# Antibody variants against the PB1 domain of auxin response factor 11

## The target surface

The binder, an antibody Fv, covers a group of β-strands and their adjoining loops on the PB1 domain of Arabidopsis thaliana auxin response factor 11. This surface mixes charged side chains with aliphatic and aromatic ones. All structures and binding outcomes described here are computed predictions, and none has been measured.

Target sequence: RSRIKVQMQGTAVGRAVDLTLLRSYDELIKELEKMFEIEGELSPKDKWAIVFTDDEGDRMLVGDDPWNEFCKMAKKLFIYPSDE

Starting binder: VH: EVQLVESGGGLVQPGGSLRLSCAASGFTFRVATMNWVRQAPGKGLEWVGEIDDLPIGVTTHYAESVKGRFTISRDDSKNSLYLQMNSLKTEDTAVYYCARQLHDILGGEFLPLGFSPWGQGTTVTVSS VL: DIVMTQTPLSLSVTPGQPASISCKSSQSLVNSYGFTYLNWVLQKPGQSPQRLIYEASNRSSGVPDRFSGSGSGTDFTLKISRVEAEDVGVYYCMQTRQNTTFGQGTKLEIK

This is the structural model for those sequences.
């Protein structure tokens, strides 16, 4: 709920993001890009994509839901290379 | 409500072909790993194959018993999974289920949590 | 392929009595940091299969706590502390470490 784990493909070290400190997907994207040193690569370049899992293990796309609903559902995030 | 509904089963002669469909709803199909599993009459479950789109592009894996004869594909715009079965044999007679793989994320990877849900199944009979 | 071997293949149990099903894999199902690629699936008569237990010991939503899974490495057990009539069906262990494979199934009946 407050802190969710974020992992990137190819790295064993996970990070944590406190969603209660963020107000939008734009803020989440900036925080993740800084955290994993990929500035500009989640947006606008889209070299990486993000999915999340809920408590059941259902994989979903970041950005498809209203921000408030995303914050309620998200358990873990995963950043991976976009293949278009 | 998460649902999977298979269709396209029927009677076919050995050497023939058949295409099964699996209609998905209630979840984000585009990022889901999908599986086909079959069950011959009176027998146990046998995995047929999987199709995944993450972390890299579309990939498929097949059981040895069907490799080269069966092809799994997906159409994300229609939330549909397909199984193309060619060169059918009598031993391919079974109920065919589609199923969604669930995942956890840990250690920089997706980790499989088993299949949920499973569809109701569609029956394929290969007989002369 | 990882071969999954279940014992027994059939059980007949008096209601209220415990049941235990063993599953052995031909290779370890535990990775370097402890994740276990072992699931249990139940197929009730006339129904599609359903996930019962995941990651060796976690019950799926709606599964009663009389079901418990345990084990590590290559040896796994599913226990039902008190069998009820609704528990009849075929139980399969299932591994997802490599291309998915299932055990032969264990048919549970009430006597």
């Amino acid at each position: 709920r407050s802190r969710i784990k974020v992992q990137m493909q190819g790295t064993a070290v996970g990070r944590a993001v406190d969603l209660t400190l963020l107000r939008s997907y734009d803020e989440l994207i900036k925080e993740l890009e800084k955290m994993f040193e990929i500035e500009g690569e989640l947006s606008p370049k889209d070299k990486w994509a993000i999915v999340f899992t809920d408590d059941e293990g259902d994989r979903m796309l970041v950005g498809d839901d209203p921000w408030n609903e995303f914050c309620k559902m998200a358990k873990k995030l995963f950043i991976y290379p976009s293949d278009e | 409500e998460v649902q999977l509904v298979e269709s396209g089963g029927g009677l076919v002669q050995p050497g023939g072909s058949l295409r099964l469909s699996c209609a998905a709803s209630g979840f984000t199909f585009r990022v889901a790993t999908m599986n086909w599993v079959r069950q011959a009459p009176g027998k146990g479950l046998e995995w047929v194959g999987e199709i995944d789109d993450l972390p890299i592009g579309v990939t498929t894996h097949y059981a040895e018993s069907v490799k080269g004869r069966f092809t799994i594909s997906r159409d994300d715009s229609k939330n549909s999974l397909y199984l193309q079965m060619n060169s059918l044999k009598t031993e391919d007679t079974a109920v065919y289920y589609c199923a969604r793989q669930l995942h956890d994320i840990l250690g920089g990877e997706f980790l499989p949590l088993g299949f949920s849900p499973w569809g109701q199944g569609t029956t394929v009979t290969v007989s002369s | 392929d990882i071969v999954m071997t279940q014992t027994p293949l059939s059980l007949s149990v008096t209601p209220g009595q415990p049941a235990s099903i063993s599953c052995k894999s031909s290779q370890s199902l535990v990775n370097s940091y402890g994740f276990t690629y072992l699931n249990w699936v139940l197929q009730k008569p006339g129904q599609s299969p359903q996930r019962l237990i995941y990651e060796a010991s976690n019950r799926s939503s709606g599964v009663p706590d009389r079901f418990s899974g345990s084990g590590s490495g290559t040896d796994f057990t599913l226990k039902i502390s008190r069998v009820e009539a609704e528990d009849v069906g075929v139980y399969y262990c299932m591994q997802t470490r490599q291309n998915t494979t299932f055990g032969q199934g264990t048919k549970l009946e009430i006597k």

Heavy- and light-chain residues carry the prefixes H: and L:, while target residues have no prefix. Numbering is sequential along each chain and follows no antibody scheme. Each candidate is built on and compared with the template, the best design up to that point.

## The heavy-chain loops over R59 and K76

The first candidate is H:T33R/H:L102Q/H:I105Y. In the starting template, H:T33 hydrogen-bonds to R59 and H:L102 rests on G57. H:I105 lies among Q7, T53, K76, L77 and F78, with a backbone hydrogen bond to K76. With these edits, the Fv is predicted to bind far more loosely. No reliable structure emerges. Arginine near R59 may be repelled, and tyrosine may crowd the isoleucine site, but the effects cannot be separated.

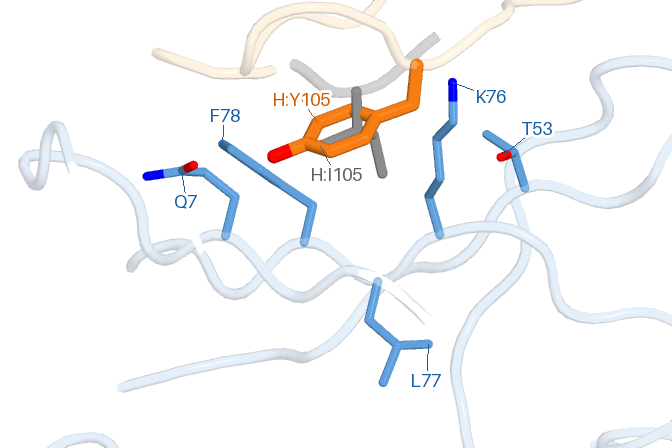
H:I105Y is shown with Q7, T53, K76, L77 and F78, with the old side chain gray, the new one orange and target residues blue. Each close-up shows one of several predicted models, with close polar atoms joined by dashes; only those that persist from model to model count as bonds in the text.

H:G57A/H:V58I/H:D104E makes three conservative changes. H:G57 grazes D83, H:V58 has no lasting target contact, and H:D104 forms a salt bridge with K76. The edits push predicted binding downward, and the bound arrangement is uncertain. Glutamate keeps the charge, but its extra methylene may misplace the carboxylate relative to K76.

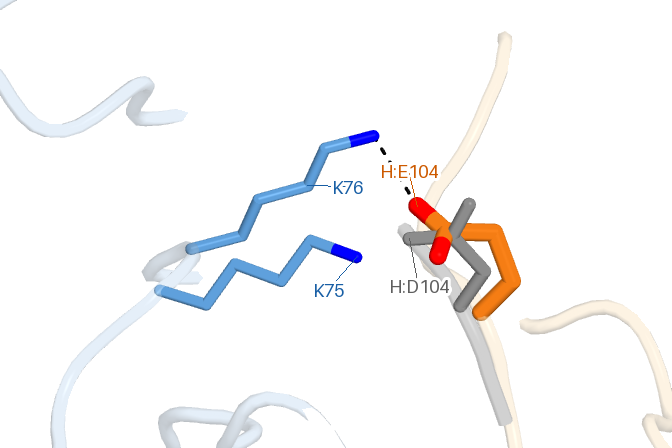
H:D104E is shown beside K75 and K76.

In H:T28V/H:L102H/H:L113I, the outgoing threonine lies against M60 and L61, while both leucines meet G57, H:L113 only lightly. Against the template, modelled binding is much weaker. The new contacts cannot be assigned with confidence. One possibility is that a rigid, polar imidazole fits the backbone at G57 less well than leucine.

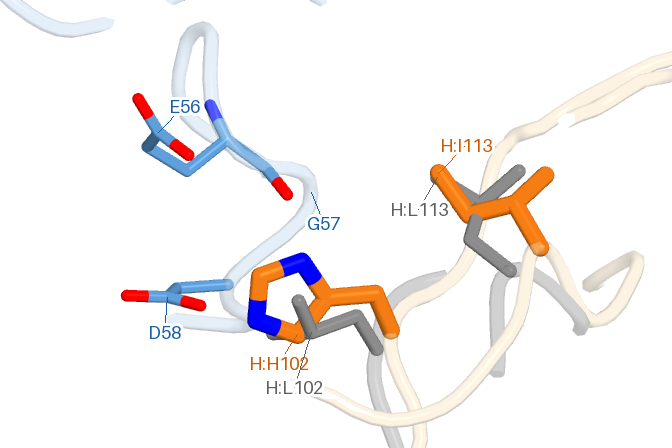
H:L102H/H:L113I is shown with E56, G57 and D58.

H:I105Y/H:G108S alters two neighbors of Q7: the isoleucine that also reaches T53 and K76 through F78, and a glycine that hydrogen-bonds to Q7 through its backbone. Predicted affinity falls sharply, and the complex is not reliably modelled. Tyrosine bulk is again a plausible cause, although serine could also disfavor a loop conformation open to glycine.

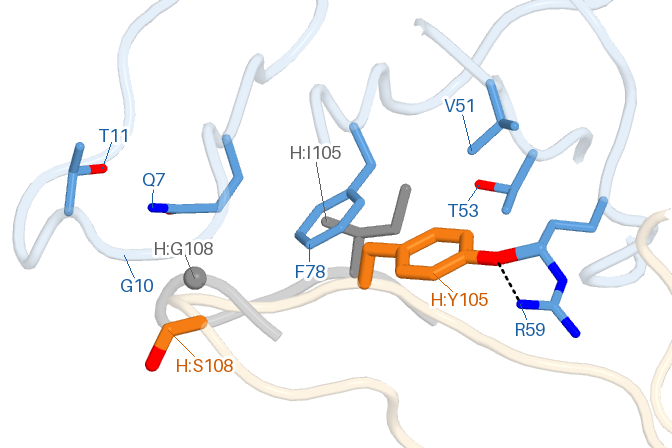
H:I105Y/H:G108S is shown with target residues including Q7, G10, T53 and F78.

## CDR-H2, the acidic tail and the central strands

The next candidate is H:D53S/H:I56G/L:Y37F. H:D53 sits near the like-charged D83, H:I56 brushes that same residue, and L:Y37 makes no persistent contact. This variant is predicted to bind more tightly and becomes the template. H:S53 forms a backbone hydrogen bond to R59, H:G56 skims S82 and E84, and H:L102 gains contact with D58. L:F37 still has no steady partner. Relief of repulsion between two carboxylates is a likely contributor, though no edit is tested alone.

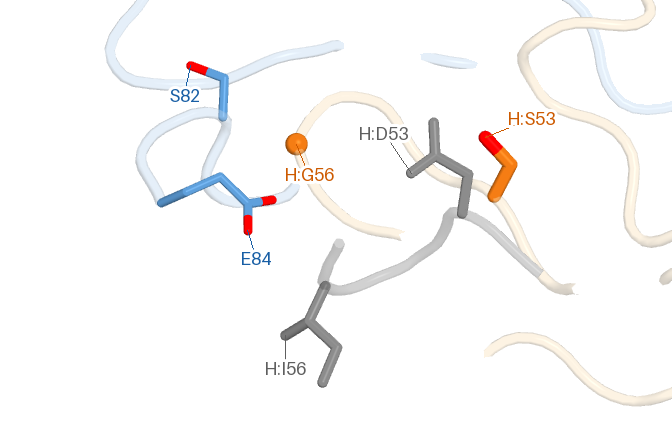
H:D53S/H:I56G is shown near S82 and E84, with the old binder superimposed on the new pose.

H:T28M/H:H103L replaces the threonine beside M60 and L61, along with a histidine that leans on R59 and shares a main-chain hydrogen bond with G57. The pair drives computed binding steeply downward, leaving no dependable structure. Methionine may be too long for its site, or leucine may support the backbone pairing poorly.

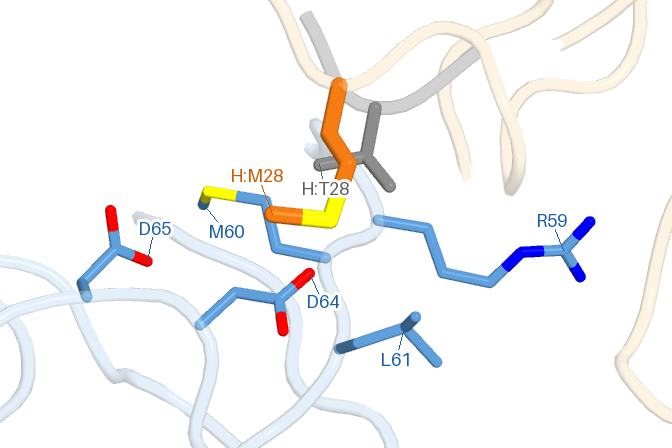
H:T28M is shown with R59, M60, L61, D64 and D65.

H:I105Y/H:L106E changes adjacent residues in CDR-H3. Here H:I105 contacts Q7, T53, K76 and F78, whereas H:L106 only just reaches Q7. Relative to the template, predicted binding is far weaker, and the geometry is unresolved. All three candidates containing H:I105Y lose heavily, which suggests that the aromatic ring does not fit, although other edits always accompany it.

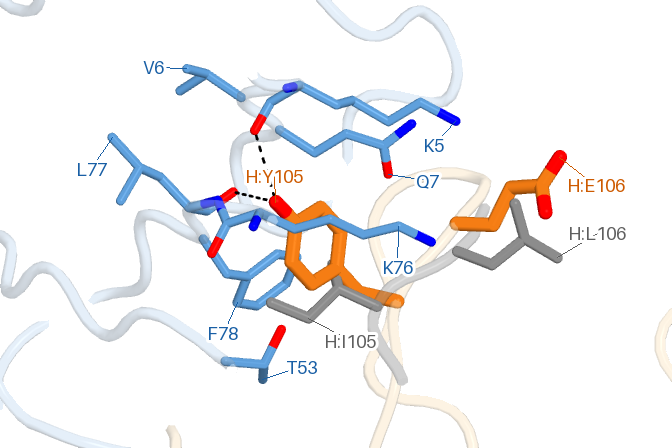
H:I105Y/H:L106E is shown with target residues including K5, Q7, T53, K76 and F78.

H:T33S/H:G56K trims the threonine that hydrogen-bonds to R59 and adds a side chain to the glycine near S82 and E84. Predicted affinity goes up, and both edits are carried forward. H:S33 now touches R59 only lightly, H:K56 grazes Q9, and H:L54 gains contact with V51. The edited residues' own contacts do not explain the gain. Removing a methyl group may let CDR-H2 settle closer, and lysine may suit the nearby acidic tail even without a salt bridge.

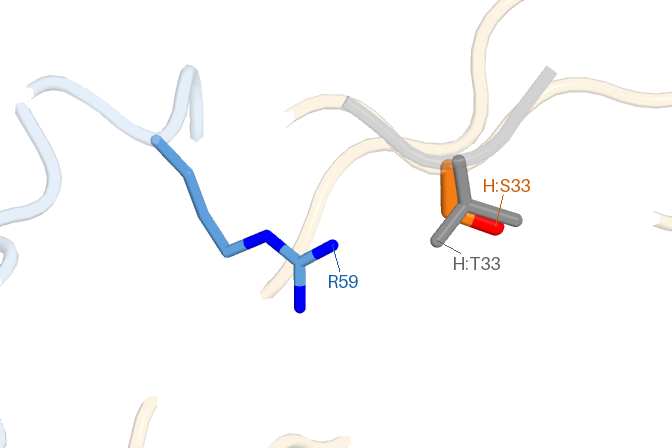
H:T33S is shown beside R59.

H:D52Y/H:L102N replaces an aspartate salt-bridged to R59 and a leucine lying across E56, G57 and D58. The resulting Fv is expected to bind much more loosely, and its placement is uncertain. Tyrosine cannot balance the charge of R59, and asparagine offers less nonpolar surface than leucine, so either could be responsible.

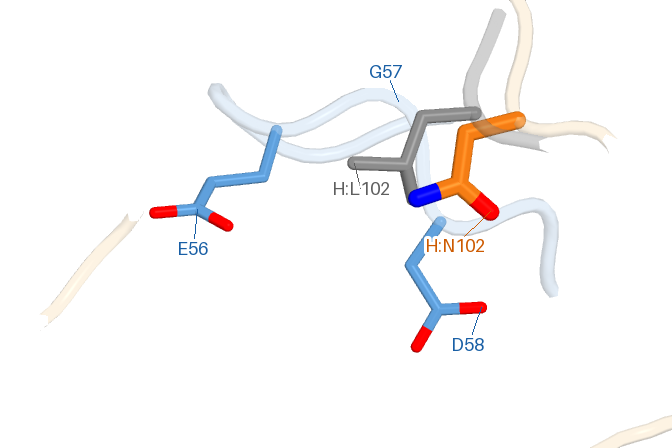
H:L102N is shown with E56, G57 and D58.

In H:K56G/H:G57R, both outgoing residues have marginal contacts, the lysine with Q9 and the glycine with D83. The pair moves predicted binding upward and gives the new template. H:R57 hydrogen-bonds to Q9 and lies against Y80, while H:G56 brushes D83. H:T28 contact with M60 and the H:S53 backbone bond to R59 are regained. H:P55 gives up its packing against Q9 and Y80, as does H:H103 against R59. Arginine plausibly helps because it can both donate hydrogen bonds and rest along an aromatic ring.

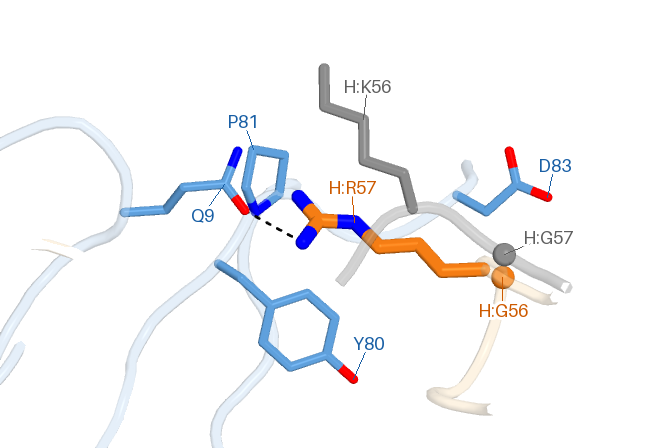
H:K56G/H:G57R is shown with Q9, Y80, P81 and D83.

## CDR-H3 and its neighboring loops

H:G56N/H:I105M alters the glycine near D83 and the isoleucine set among Q7, T53, K76 and F78. Compared with the template, computed binding is much weaker. H:N56 hydrogen-bonds to the S82 backbone. H:M105 keeps the backbone bond to K76 and reaches L77 but loses Q7, and H:L54 parts from V51. Flexible methionine may fill the site less snugly than branched isoleucine, or the new bond may displace CDR-H2.

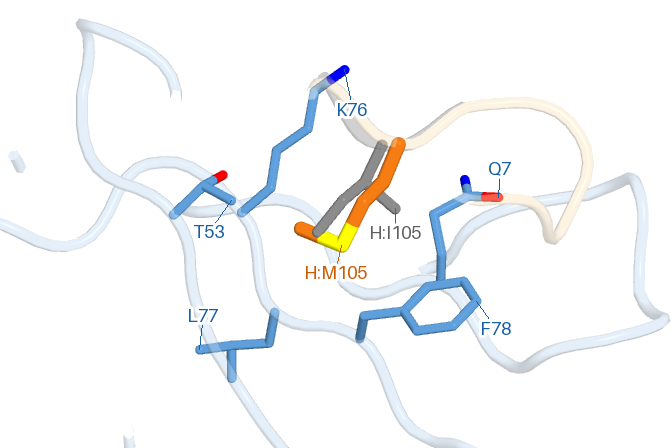
H:I105M is shown among Q7, T53, K76, L77 and F78.

H:A32D/H:H103W changes an alanine at the edge of R59 and the histidine whose backbone pairs with G57. Predicted affinity stays about the same, so the template is retained. H:W103 preserves the pairing and rests on R59, and H:R100 adds packing against D58. However, H:D32 lies near the like-charged D58, H:T28 leaves M60 and L61, and H:S53 loses its bond to R59. The gains and losses may cancel.

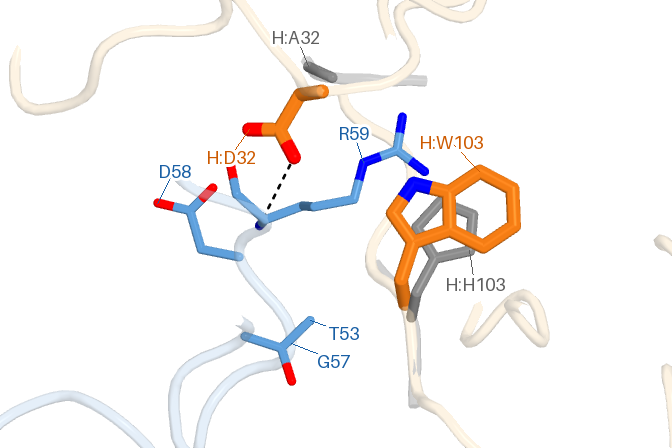
H:A32D/H:H103W is shown with T53, G57, D58 and R59.

H:G56H/H:D104Y substitutes the glycine skimming D83 and the aspartate paired with K76. This candidate is modelled to bind far more loosely. H:H56 nevertheless contacts S82 and E84 and hydrogen-bonds to E84 and the D83 backbone, while H:P55 reaches V51. H:Y104 lies against K76 and hydrogen-bonds to it. These additions may fail to compensate for the lost salt bridge.

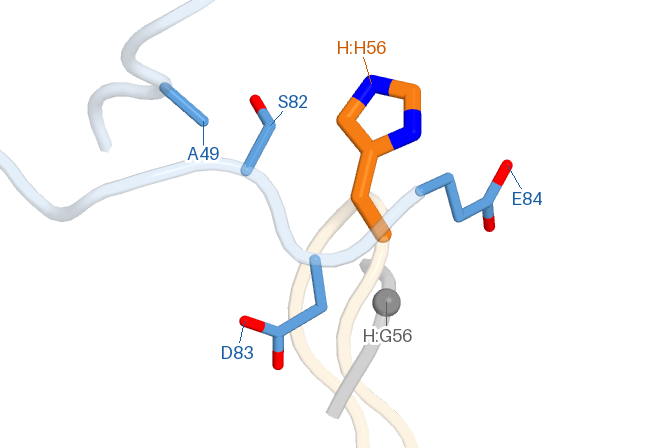
H:G56H is shown with A49, S82, D83 and E84.

## The V51, F78 and Y80 patch and its margins

H:D52N/H:L54Y/H:F110V changes three residues around R59. H:D52 supplies the salt bridge, while H:L54 and H:F110 both contact R59 and V51 and reach Y80 and F78, respectively. Together the edits send predicted binding sharply downward, with no trustworthy structure. Neutralizing the arginine's partner while reshaping its nonpolar surroundings probably disrupts this part of the interface.

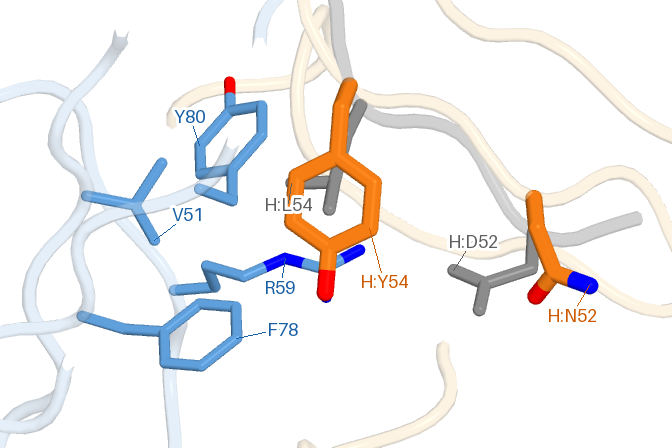
H:D52N/H:L54Y is shown with V51, R59, F78 and Y80.

H:R57Y/H:I105V replaces the arginine that engages Q9 and Y80 and shortens the isoleucine touching Q7, T53, K76 and F78. Set against the template, expected binding is weaker. H:Y57 meets E84 in place of Q9 and Y80. H:V105 loses T53 but keeps the other contacts, including the backbone bond. Valine may underfill the site, and the loss of the arginine contacts may also matter.

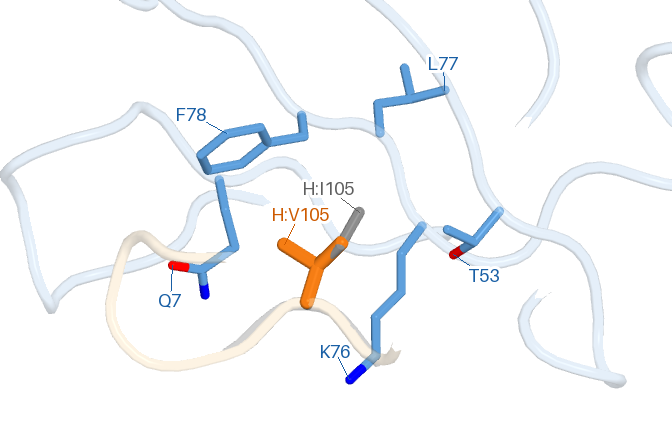
H:I105V is shown with Q7, T53, K76, L77 and F78.

H:S33I/H:P55A involves two light contacts, serine with R59 and proline with Y80. Predicted affinity drops steeply. H:I33 still only grazes R59 and H:A55 settles against Y80, but H:S53 and H:R57 lose their hydrogen bonds and H:L54 loses V51. Extra bulk at H:33 or removal of the rigid proline may shift CDR-H2 as a whole.

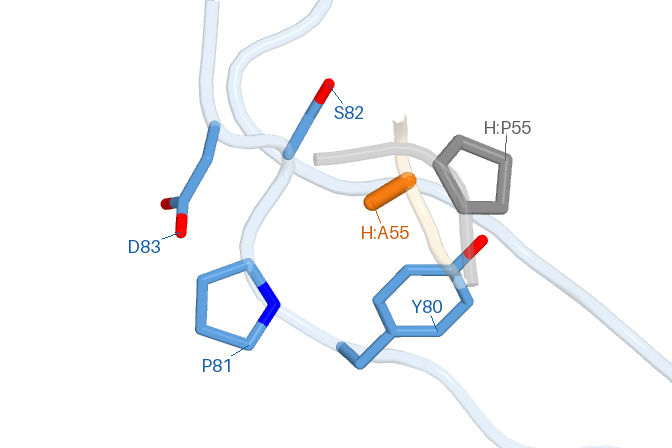
H:P55A is shown with Y80, P81, S82 and D83.

H:V31F/H:G56Y introduces two aromatic rings. H:V31 lies along R59, M60 and L61 with a backbone hydrogen bond to R59, and H:G56 brushes D83. The variant is predicted to bind much more loosely. H:F31 keeps the valine's contacts, H:Y56 touches and hydrogen-bonds to Q9, and H:P55 and H:H103 regain Y80 and R59, respectively. However, H:T28 loses M60 and L61, and H:R30 loses L61, suggesting that phenylalanine pushes its CDR-H1 neighbors away.

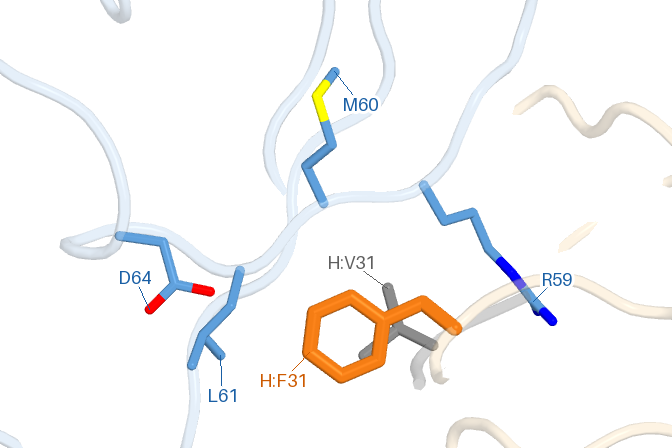
H:V31F is shown with R59, M60, L61 and D64.

In H:R30M/H:E109Y/H:F110Q, the outgoing arginine contacts L61 and forms a salt bridge with D64. The glutamate skims F78, and the phenylalanine sits against V51, R59 and F78. The combination pushes computed binding far downward. H:M30 retains only L61, and H:Y109 remains marginal. H:Q110 hydrogen-bonds to R59 and keeps F78 but loses V51. The missing salt bridge and the missing ring at H:110 are both plausible causes.

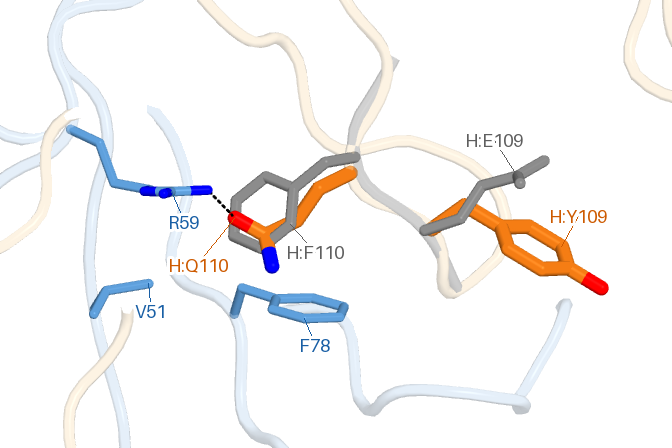
H:E109Y/H:F110Q is shown with V51, R59 and F78.

## The whole interface

The highest-ranked design carries H:T33S/H:D53S/H:I56G/H:G57R/L:Y37F. It is predicted to bind far more tightly than the starting Fv, and its interface is modelled with confidence.

Final binder: VH: EVQLVESGGGLVQPGGSLRLSCAASGFTFRVASMNWVRQAPGKGLEWVGEIDSLPGRVTTHYAESVKGRFTISRDDSKNSLYLQMNSLKTEDTAVYYCARQLHDILGGEFLPLGFSPWGQGTTVTVSS VL: DIVMTQTPLSLSVTPGQPASISCKSSQSLVNSYGFTFLNWVLQKPGQSPQRLIYEASNRSSGVPDRFSGSGSGTDFTLKISRVEAEDVGVYYCMQTRQNTTFGQGTKLEIK

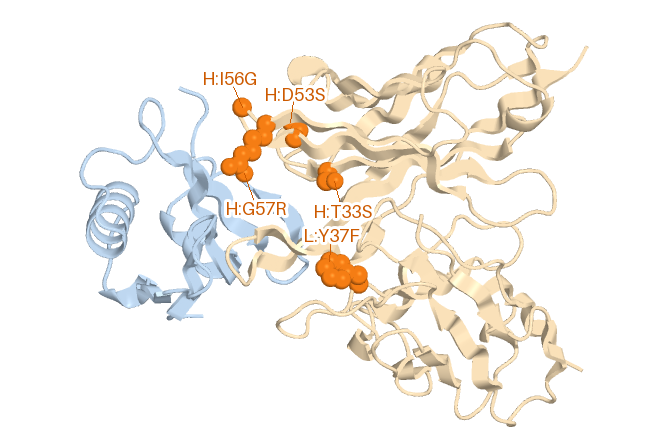
The final complex is shown with the target pale blue, the binder pale orange and side chains that differ from the start as orange spheres.

Because every candidate combines edits, preferences at single positions remain inferences. The predictions favor a heavy chain that surrounds R59, with aspartate at H:52 for the salt bridge and backbone hydrogen bonds from H:31 and H:53. Leucine at H:54 and phenylalanine at H:110 flank that arginine and cover V51, F78 and Y80. Further charge pairs join H:D104 to K76, H:R100 to D58 and H:R30 to D64.

In CDR-H3, the favored residues are leucine at H:102 against G57 and D58, isoleucine at H:105, and glycines at H:107 and H:108, whose backbones bond to Q7. Either histidine or tryptophan at H:103 can maintain the pairing with G57. Elsewhere, the predictions favor compact side chains at H:28 and H:31, serine at H:33 and H:53, proline at H:55, and arginine at H:57 to reach Q9 and Y80.

They weigh against an acid at H:53 near D83, added bulk at H:31 or H:33, a different shape at H:105, and removal of the salt bridges to R59, K76 or D64. Extra hydrogen bonds from H:56 at the rim do not preserve predicted affinity in candidates that also alter the central contacts.